# Nanobody mutations against a glutamate synthase domain

The target is a glutamate synthase central-N domain-containing protein from Rhabditida nematodes, possibly just one domain of it. The site is mostly helical, mixing charged, polar and nonpolar side chains.

Target sequence: MMLSYLQVLKRTTYKGWRTKVIDIVYPTQHDSKGLVPALDRICSEACAAALDGYQVIVLSDRRVCRQLVAISPLLALGAVHQCLLKQQLRMKVAFSMIIYG

Starting nanobody: QVQLQESGGGLVQAGGSLRLSCAASGITVSTNPMAWYRQTPGKQRERIAIIFRYGITSYVDSVKGRFTISRDDAKNTMYLQMNSLIPEDTAVYYCNLLRISYDYVAQFWGRGTQVTVSS

The two are predicted to dock like this:
């Protein structure tokens, strides 16, 4: 958990840093079949964010509820990290996490 | 060679609807993330809607519930259905495709289509 890092990022938003929040949840009704599409979405969102000039990507499970289940934060982080590394985009962004509860 | 061609823009009164199309050639729309961006003069281009490989969609808050992104794999075309238009929706709308390969990502852009919403 990088709570102090998030506090620094919020403090620097006055300096034009852009943060993209990516929800690491998918519909509960998709059950095990929702995981691969959700990981593909999350990695694609991260690539798009890096190309759009965002400097920080926040992986968040804050929207978890009865209708939305969370991807394991470690799995989501690892998948996005590896995707951005392979696309030679990893150095453009910093990661942070918001994990509920 | 990959080409994206937008159509369907124009002038519409507030409260009206438009459907934008983005026809793709040289690349398959079903296997690549595609998005709509818009830009007003003096501002950075904003991504407003995206559709991912498996059909998941995402929208910015300002268009949620009013705009719907979709695609027709048989016609190799992406769409943006824009309902309940407001003057703030006036912009040039651009089609975007991300080709995500194992070791690189490439962006492709259309030339843009103007949407003007009058009050």

All structures and binding outcomes here come from computation, not experiment. Numbering is sequential along each chain. Mutations are always in the nanobody, and each candidate is compared with the parent, the best design so far.

Initially, the CDR2 loop lies against target residues Pro37 to Glu45, CDR3 reaches target Ala48, Leu51 and Gln87, and framework residues Tyr37 and Arg47 meet target Asp52.

## Candidate 1

What does serine 58 to lysine do in CDR2?

Result: Predicted affinity holds steady. Serine grazes target Glu45, whereas lysine packs against it and forms a salt bridge with target Asp23. Repulsion from nearby target Arg41 and Arg63 may cancel that gain.

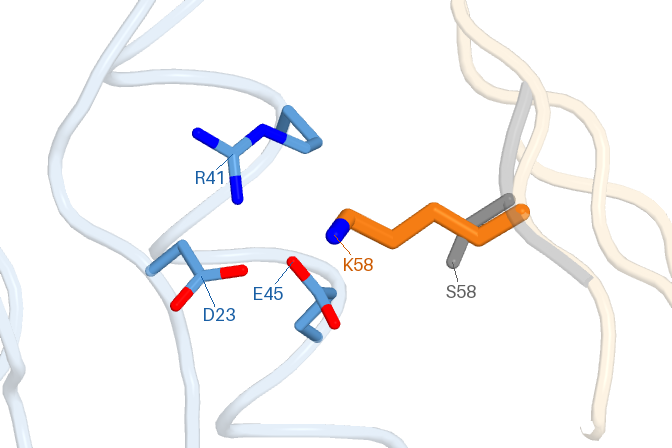
Serine 58 to lysine near target Asp23, Arg41 and Glu45, with the old side chain gray, the new orange and target residues blue. Each close-up shows one of several predicted models, with close polar atoms joined by dashes; the text follows the consensus of the predictions, so the two can differ.

## Candidate 2

How does aspartate 103 to tryptophan fare in CDR3?

Result: It ranks about level with the parent. Both side chains only brush target Lys86 and Gln87, so the large ring apparently finds little to cover.

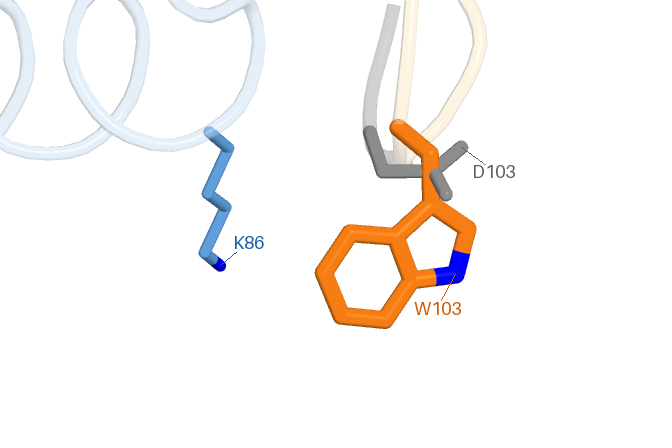
Aspartate 103 to tryptophan beside target Lys86.

## Candidate 3

What follows from phenylalanine 52 to leucine in CDR2, with leucine 98 to arginine and tyrosine 102 to tryptophan in CDR3?

Result: Predicted affinity falls sharply. The nanobody docks differently, with position 52 leaving target Arg41, Ser44 and Glu45 for Cys47 and Gln87. Arg98 pairs with target Asp52, but position 102 loses its hold on target Lys86 and Gln87.

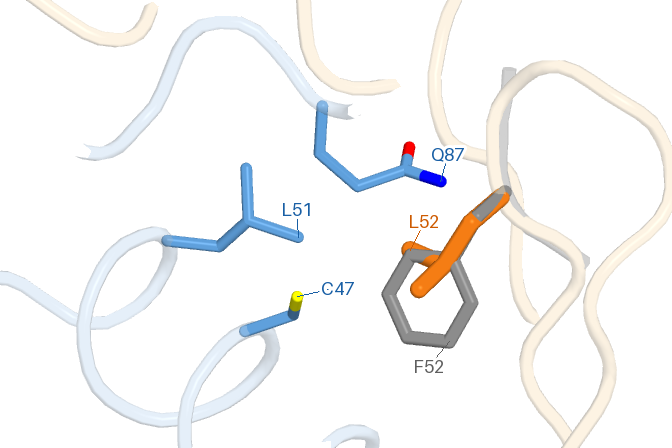
Phenylalanine 52 to leucine near target Cys47, Leu51 and Gln87, with the old binder laid onto the new pose.

## Candidate 4

What about serine 101 to arginine, tyrosine 104 to aspartate and glutamine 107 to glycine, all in CDR3?

Result: The candidate ranks lower. The pose changes, and none of the three keeps a steady contact. Their backbone hydrogen bonds to target Gln87 and packing against target Leu51 disappear.

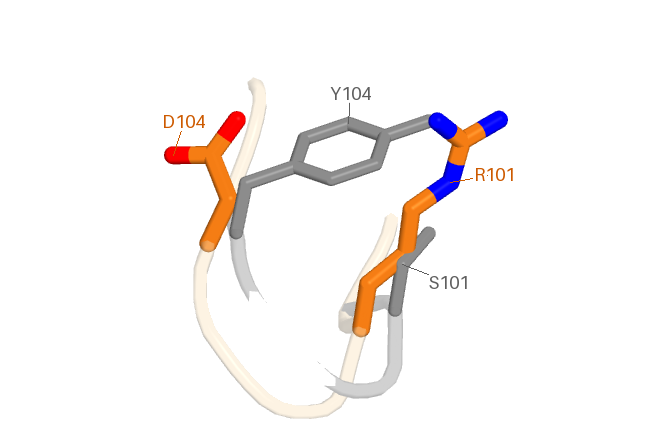
Tyrosine 104 to aspartate and serine 101 to arginine, with the old binder laid onto the new pose.

## Candidate 5

What happens with proline 33 to glutamine in CDR1, plus tyrosine 104 to leucine and valine 105 to tyrosine in CDR3?

Result: This ranks far worse, and no reliable binding arrangement emerges. In the parent, Pro33 touches target Ser44, and Val105 nestles against target Leu51, Gln87 and Leu89. Larger replacements may not fit.

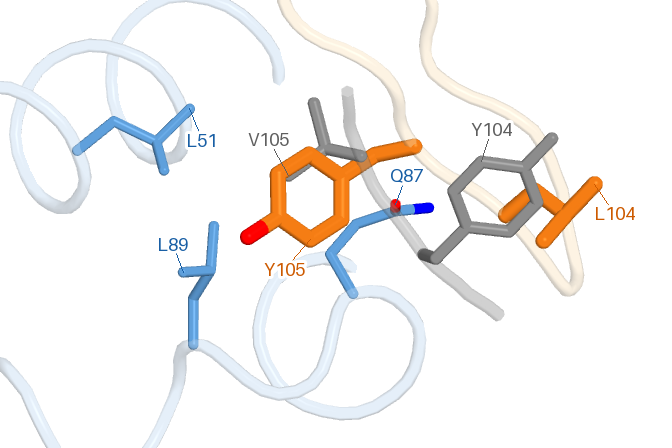
Valine 105 to tyrosine and tyrosine 104 to leucine near target Leu51, Gln87 and Leu89.

## Candidate 6

How do phenylalanine 52 to tyrosine, tyrosine 54 to glycine and serine 101 to glycine fare together?

Result: The design ranks much lower, and its placement is uncertain. Glycine removes the ring that covers target Pro37 and Asp40, and the two glycines may loosen CDR2 and CDR3.

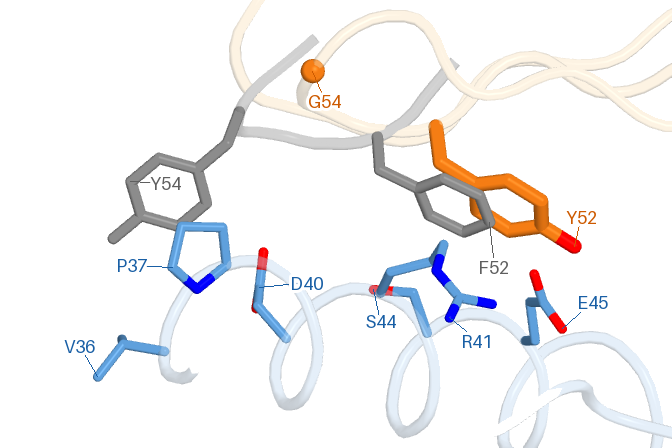
Phenylalanine 52 to tyrosine and tyrosine 54 to glycine near target Pro37, Asp40, Arg41 and Glu45.

## Candidate 7

What does serine 58 to glutamine do?

Result: Predicted affinity rises, and this becomes the parent. Glutamine packs against target Glu45 and hydrogen-bonds to it. It probably supplies the reach serine lacks without bringing lysine's positive charge near target Arg41.

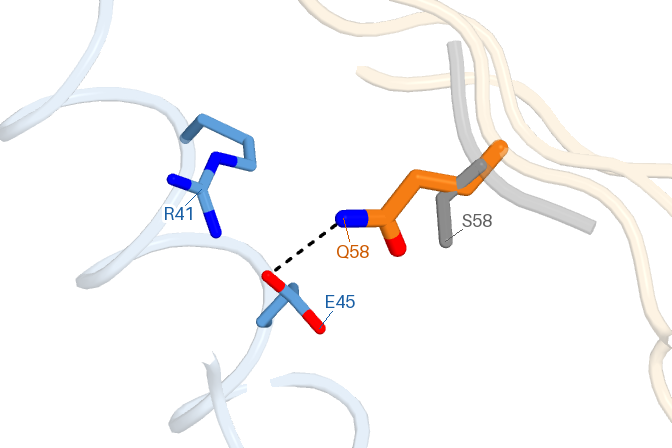
Serine 58 to glutamine beside target Arg41 and Glu45.

## Candidate 8

What comes of phenylalanine 52 to tyrosine, arginine 53 to lysine and tyrosine 102 to aspartate?

Result: The combination ranks worse. Both CDR2 replacements preserve their packing, including position 53 against target Asp40. However, Asp102 only skims target Lys86 and Gln87, and nanobody Arg47 loses its salt bridge to target Asp52.

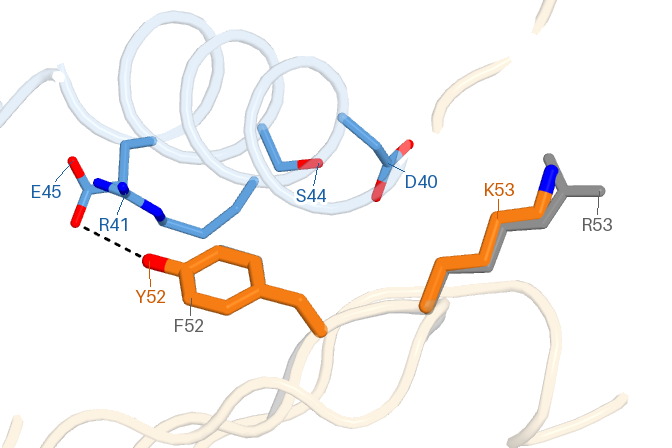
Phenylalanine 52 to tyrosine and arginine 53 to lysine near target Asp40, Arg41, Ser44 and Glu45.

## Candidate 9

How does CDR3 take leucine 98 to asparagine, serine 101 to asparagine and tyrosine 104 to tryptophan?

Result: Predicted affinity falls steeply. The backbone bonds to target Gln87 survive, but polar Asn98 hardly reaches target Ala48, where leucine packs. Lost nonpolar contact may contribute, though no mutation is isolated.

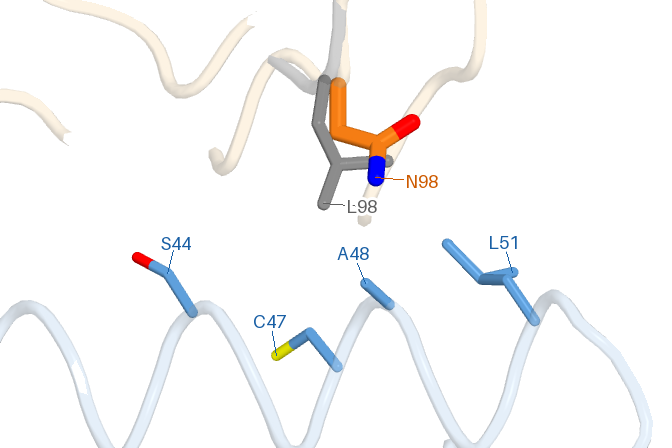
Leucine 98 to asparagine near target Ala48 and Leu51.

## Candidate 10

What about threonine 31 to glutamate in CDR1, with phenylalanine 52 to tyrosine and serine 101 to glycine?

Result: It ranks lower than the parent. Position 31 stays off the target, and the other two keep their contacts. Nanobody Arg53 gains a salt bridge to target Asp40, while nanobody Arg47 loses its own to target Asp52.

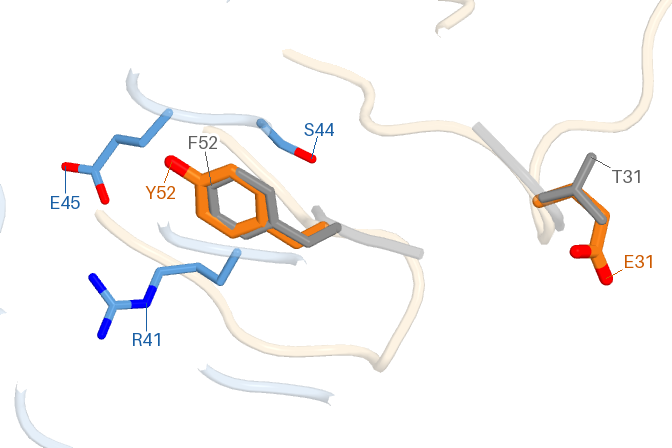
Phenylalanine 52 to tyrosine and threonine 31 to glutamate, with target Arg41, Ser44 and Glu45.

## Candidate 11

What follows from phenylalanine 52 to tyrosine, isoleucine 56 to glutamate and tyrosine 102 to aspartate?

Result: The candidate ranks higher, and all three mutations pass into the new parent. Isoleucine packs against target Pro37 and Arg41; glutamate keeps the Arg41 contact and adds a salt bridge. Tyr52 packs as before, while Asp102 merely grazes target Lys86. The charge pair is a plausible cause, since candidate 8 shares the other two mutations, but that candidate also changes Arg53.

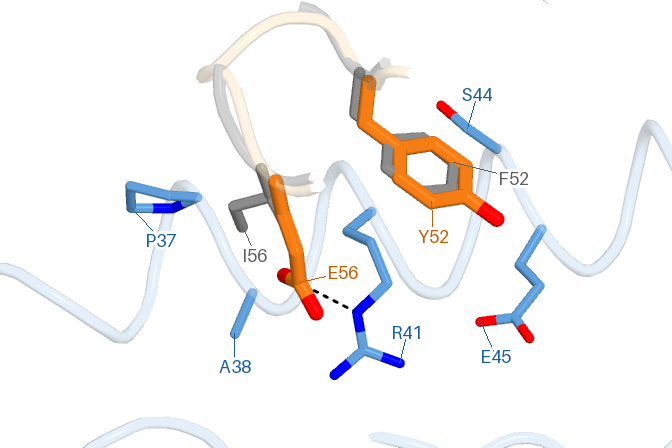
Phenylalanine 52 to tyrosine and isoleucine 56 to glutamate near target Pro37, Arg41 and Glu45.

## Candidate 12

What does serine 101 to glycine do alone?

Result: Predicted affinity falls a long way. Serine has no steady contact in this parent, while glycine gains a backbone bond to target Gln87. The nanobody's salt bridges trade as in candidate 10. The contacts don't readily explain so large a loss; serine may help shape the loop.

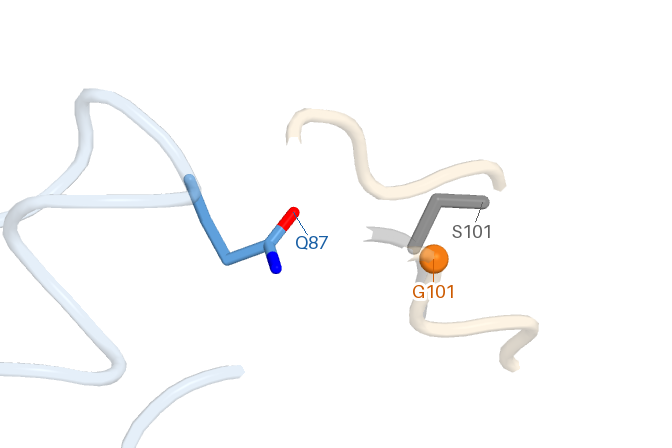
Serine 101 to glycine beside target Gln87.

## Candidate 13

How does alanine 106 to threonine fare in CDR3?

Result: The ranking is essentially unchanged, and the parent stays. Neither residue touches the target consistently.

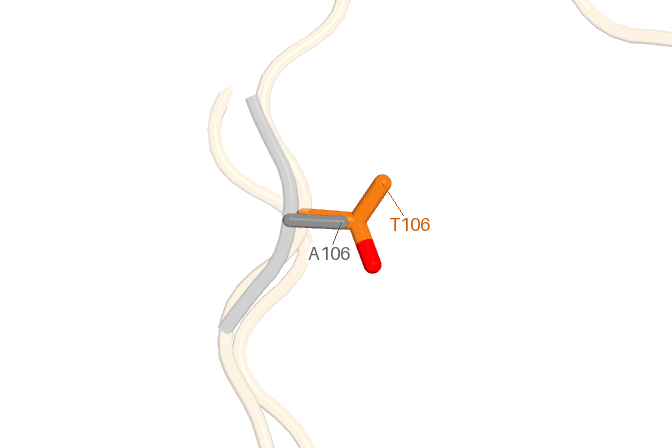
Alanine 106 to threonine, with no target residue close enough to draw.

## Candidate 14

What happens with threonine 31 to lysine, glutamine 58 to asparagine and serine 101 to glycine?

Result: This design ranks far lower. Lys31 makes no lasting contact, and the shorter Asn58 loses the hydrogen bond to target Glu45, although Tyr52 gains one. Gly101, again bonded to target Gln87, could account for the drop by itself.

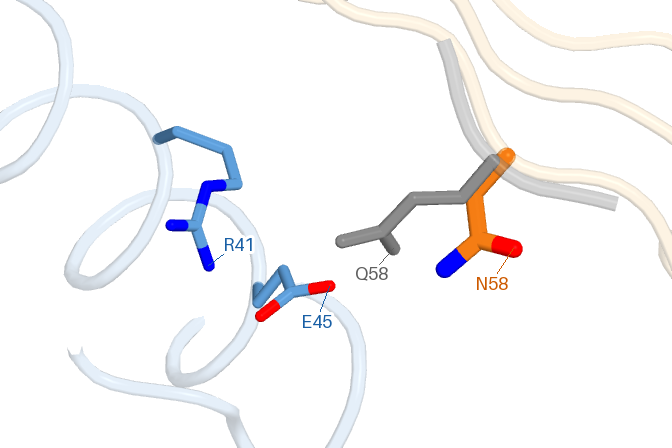
Glutamine 58 to asparagine near target Arg41 and Glu45.

## Candidate 15

What does leucine 98 to tyrosine do?

Result: It ranks much worse. Tyrosine still packs against target Ala48 and adds a hydrogen bond to target Asp52, but nanobody Ile100 loses target Cys47. The bulkier ring may displace the neighboring part of CDR3.

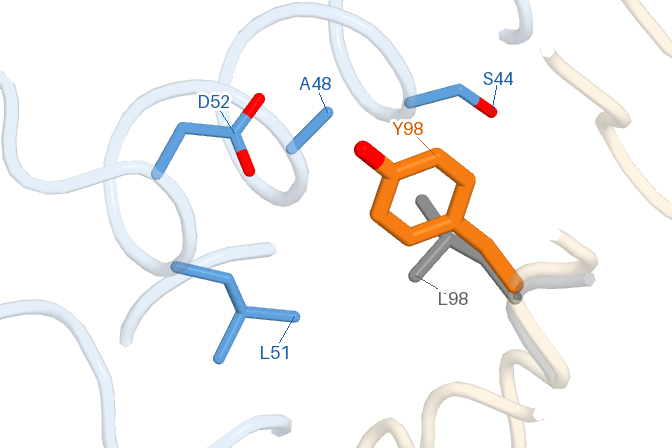
Leucine 98 to tyrosine near target Ala48, Leu51 and Asp52.

## Candidate 16

What comes of glutamate 56 to aspartate, isoleucine 100 to histidine and tyrosine 104 to threonine?

Result: Predicted affinity falls heavily. The shorter Asp56 loses the salt bridge to target Arg41, and His100 gives up isoleucine's packing against target Ser44 and Cys47. Thr104 gains a backbone bond to target Gln87, but nanobody Arg47 parts from target Asp52.

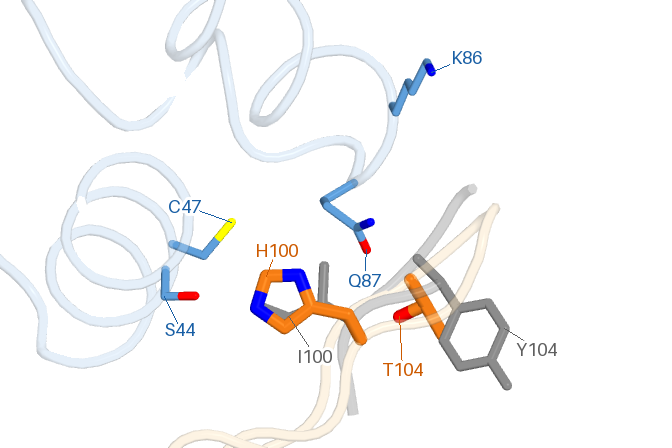
Isoleucine 100 to histidine and tyrosine 104 to threonine near target Ser44, Cys47, Lys86 and Gln87.

## Candidate 17

How does tyrosine 52 to valine fare?

Result: It ranks worse. The ring spans target Arg41, Ser44 and Glu45, whereas valine reaches only Arg41. Nanobody Gln58 loses its hydrogen bond, and nanobody Arg47 switches from target Asp52 to Glu45, suggesting that the ring helps seat the whole interface.

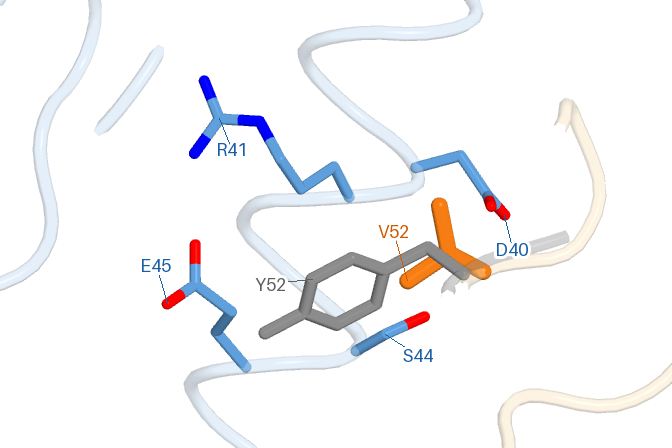
Tyrosine 52 to valine near target Arg41, Ser44 and Glu45.

## The best design

Candidate 11 ranks best, far above the start, with a moderately confident predicted interface. It carries phenylalanine 52 to tyrosine, isoleucine 56 to glutamate, serine 58 to glutamine and tyrosine 102 to aspartate.

Final nanobody: QVQLQESGGGLVQAGGSLRLSCAASGITVSTNPMAWYRQTPGKQRERIAIIYRYGETQYVDSVKGRFTISRDDAKNTMYLQMNSLIPEDTAVYYCNLLRISDDYVAQFWGRGTQVTVSS

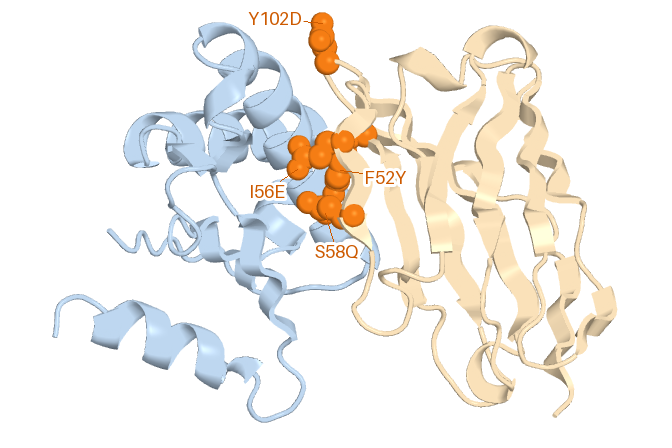
The final complex, with the target pale blue, the nanobody pale orange and the changed side chains as orange spheres.

## What does this target want?

In CDR2, the predictions favor an aromatic ring at 52 across target Arg41, Ser44 and Glu45, and glutamine at 58 reaching target Glu45. Glutamate at 56, paired with target Arg41, also appears useful, though it is never tested alone. Arg53 and Tyr54 cover target Asp40.

In CDR3, they favor aliphatic packing, with Leu98 on target Ala48 and Ile100 on target Ser44 and Cys47, while Val105 rests on target Gln87. Positions 103 and 106 tolerate the replacements tried. Framework Tyr37 and Arg47 hold target Asp52, and losing that salt bridge repeatedly accompanies a lower rank.

The predictions argue against glycine at 101, a small side chain at 52, tyrosine at 98, and adding a polar bond at the expense of existing packing.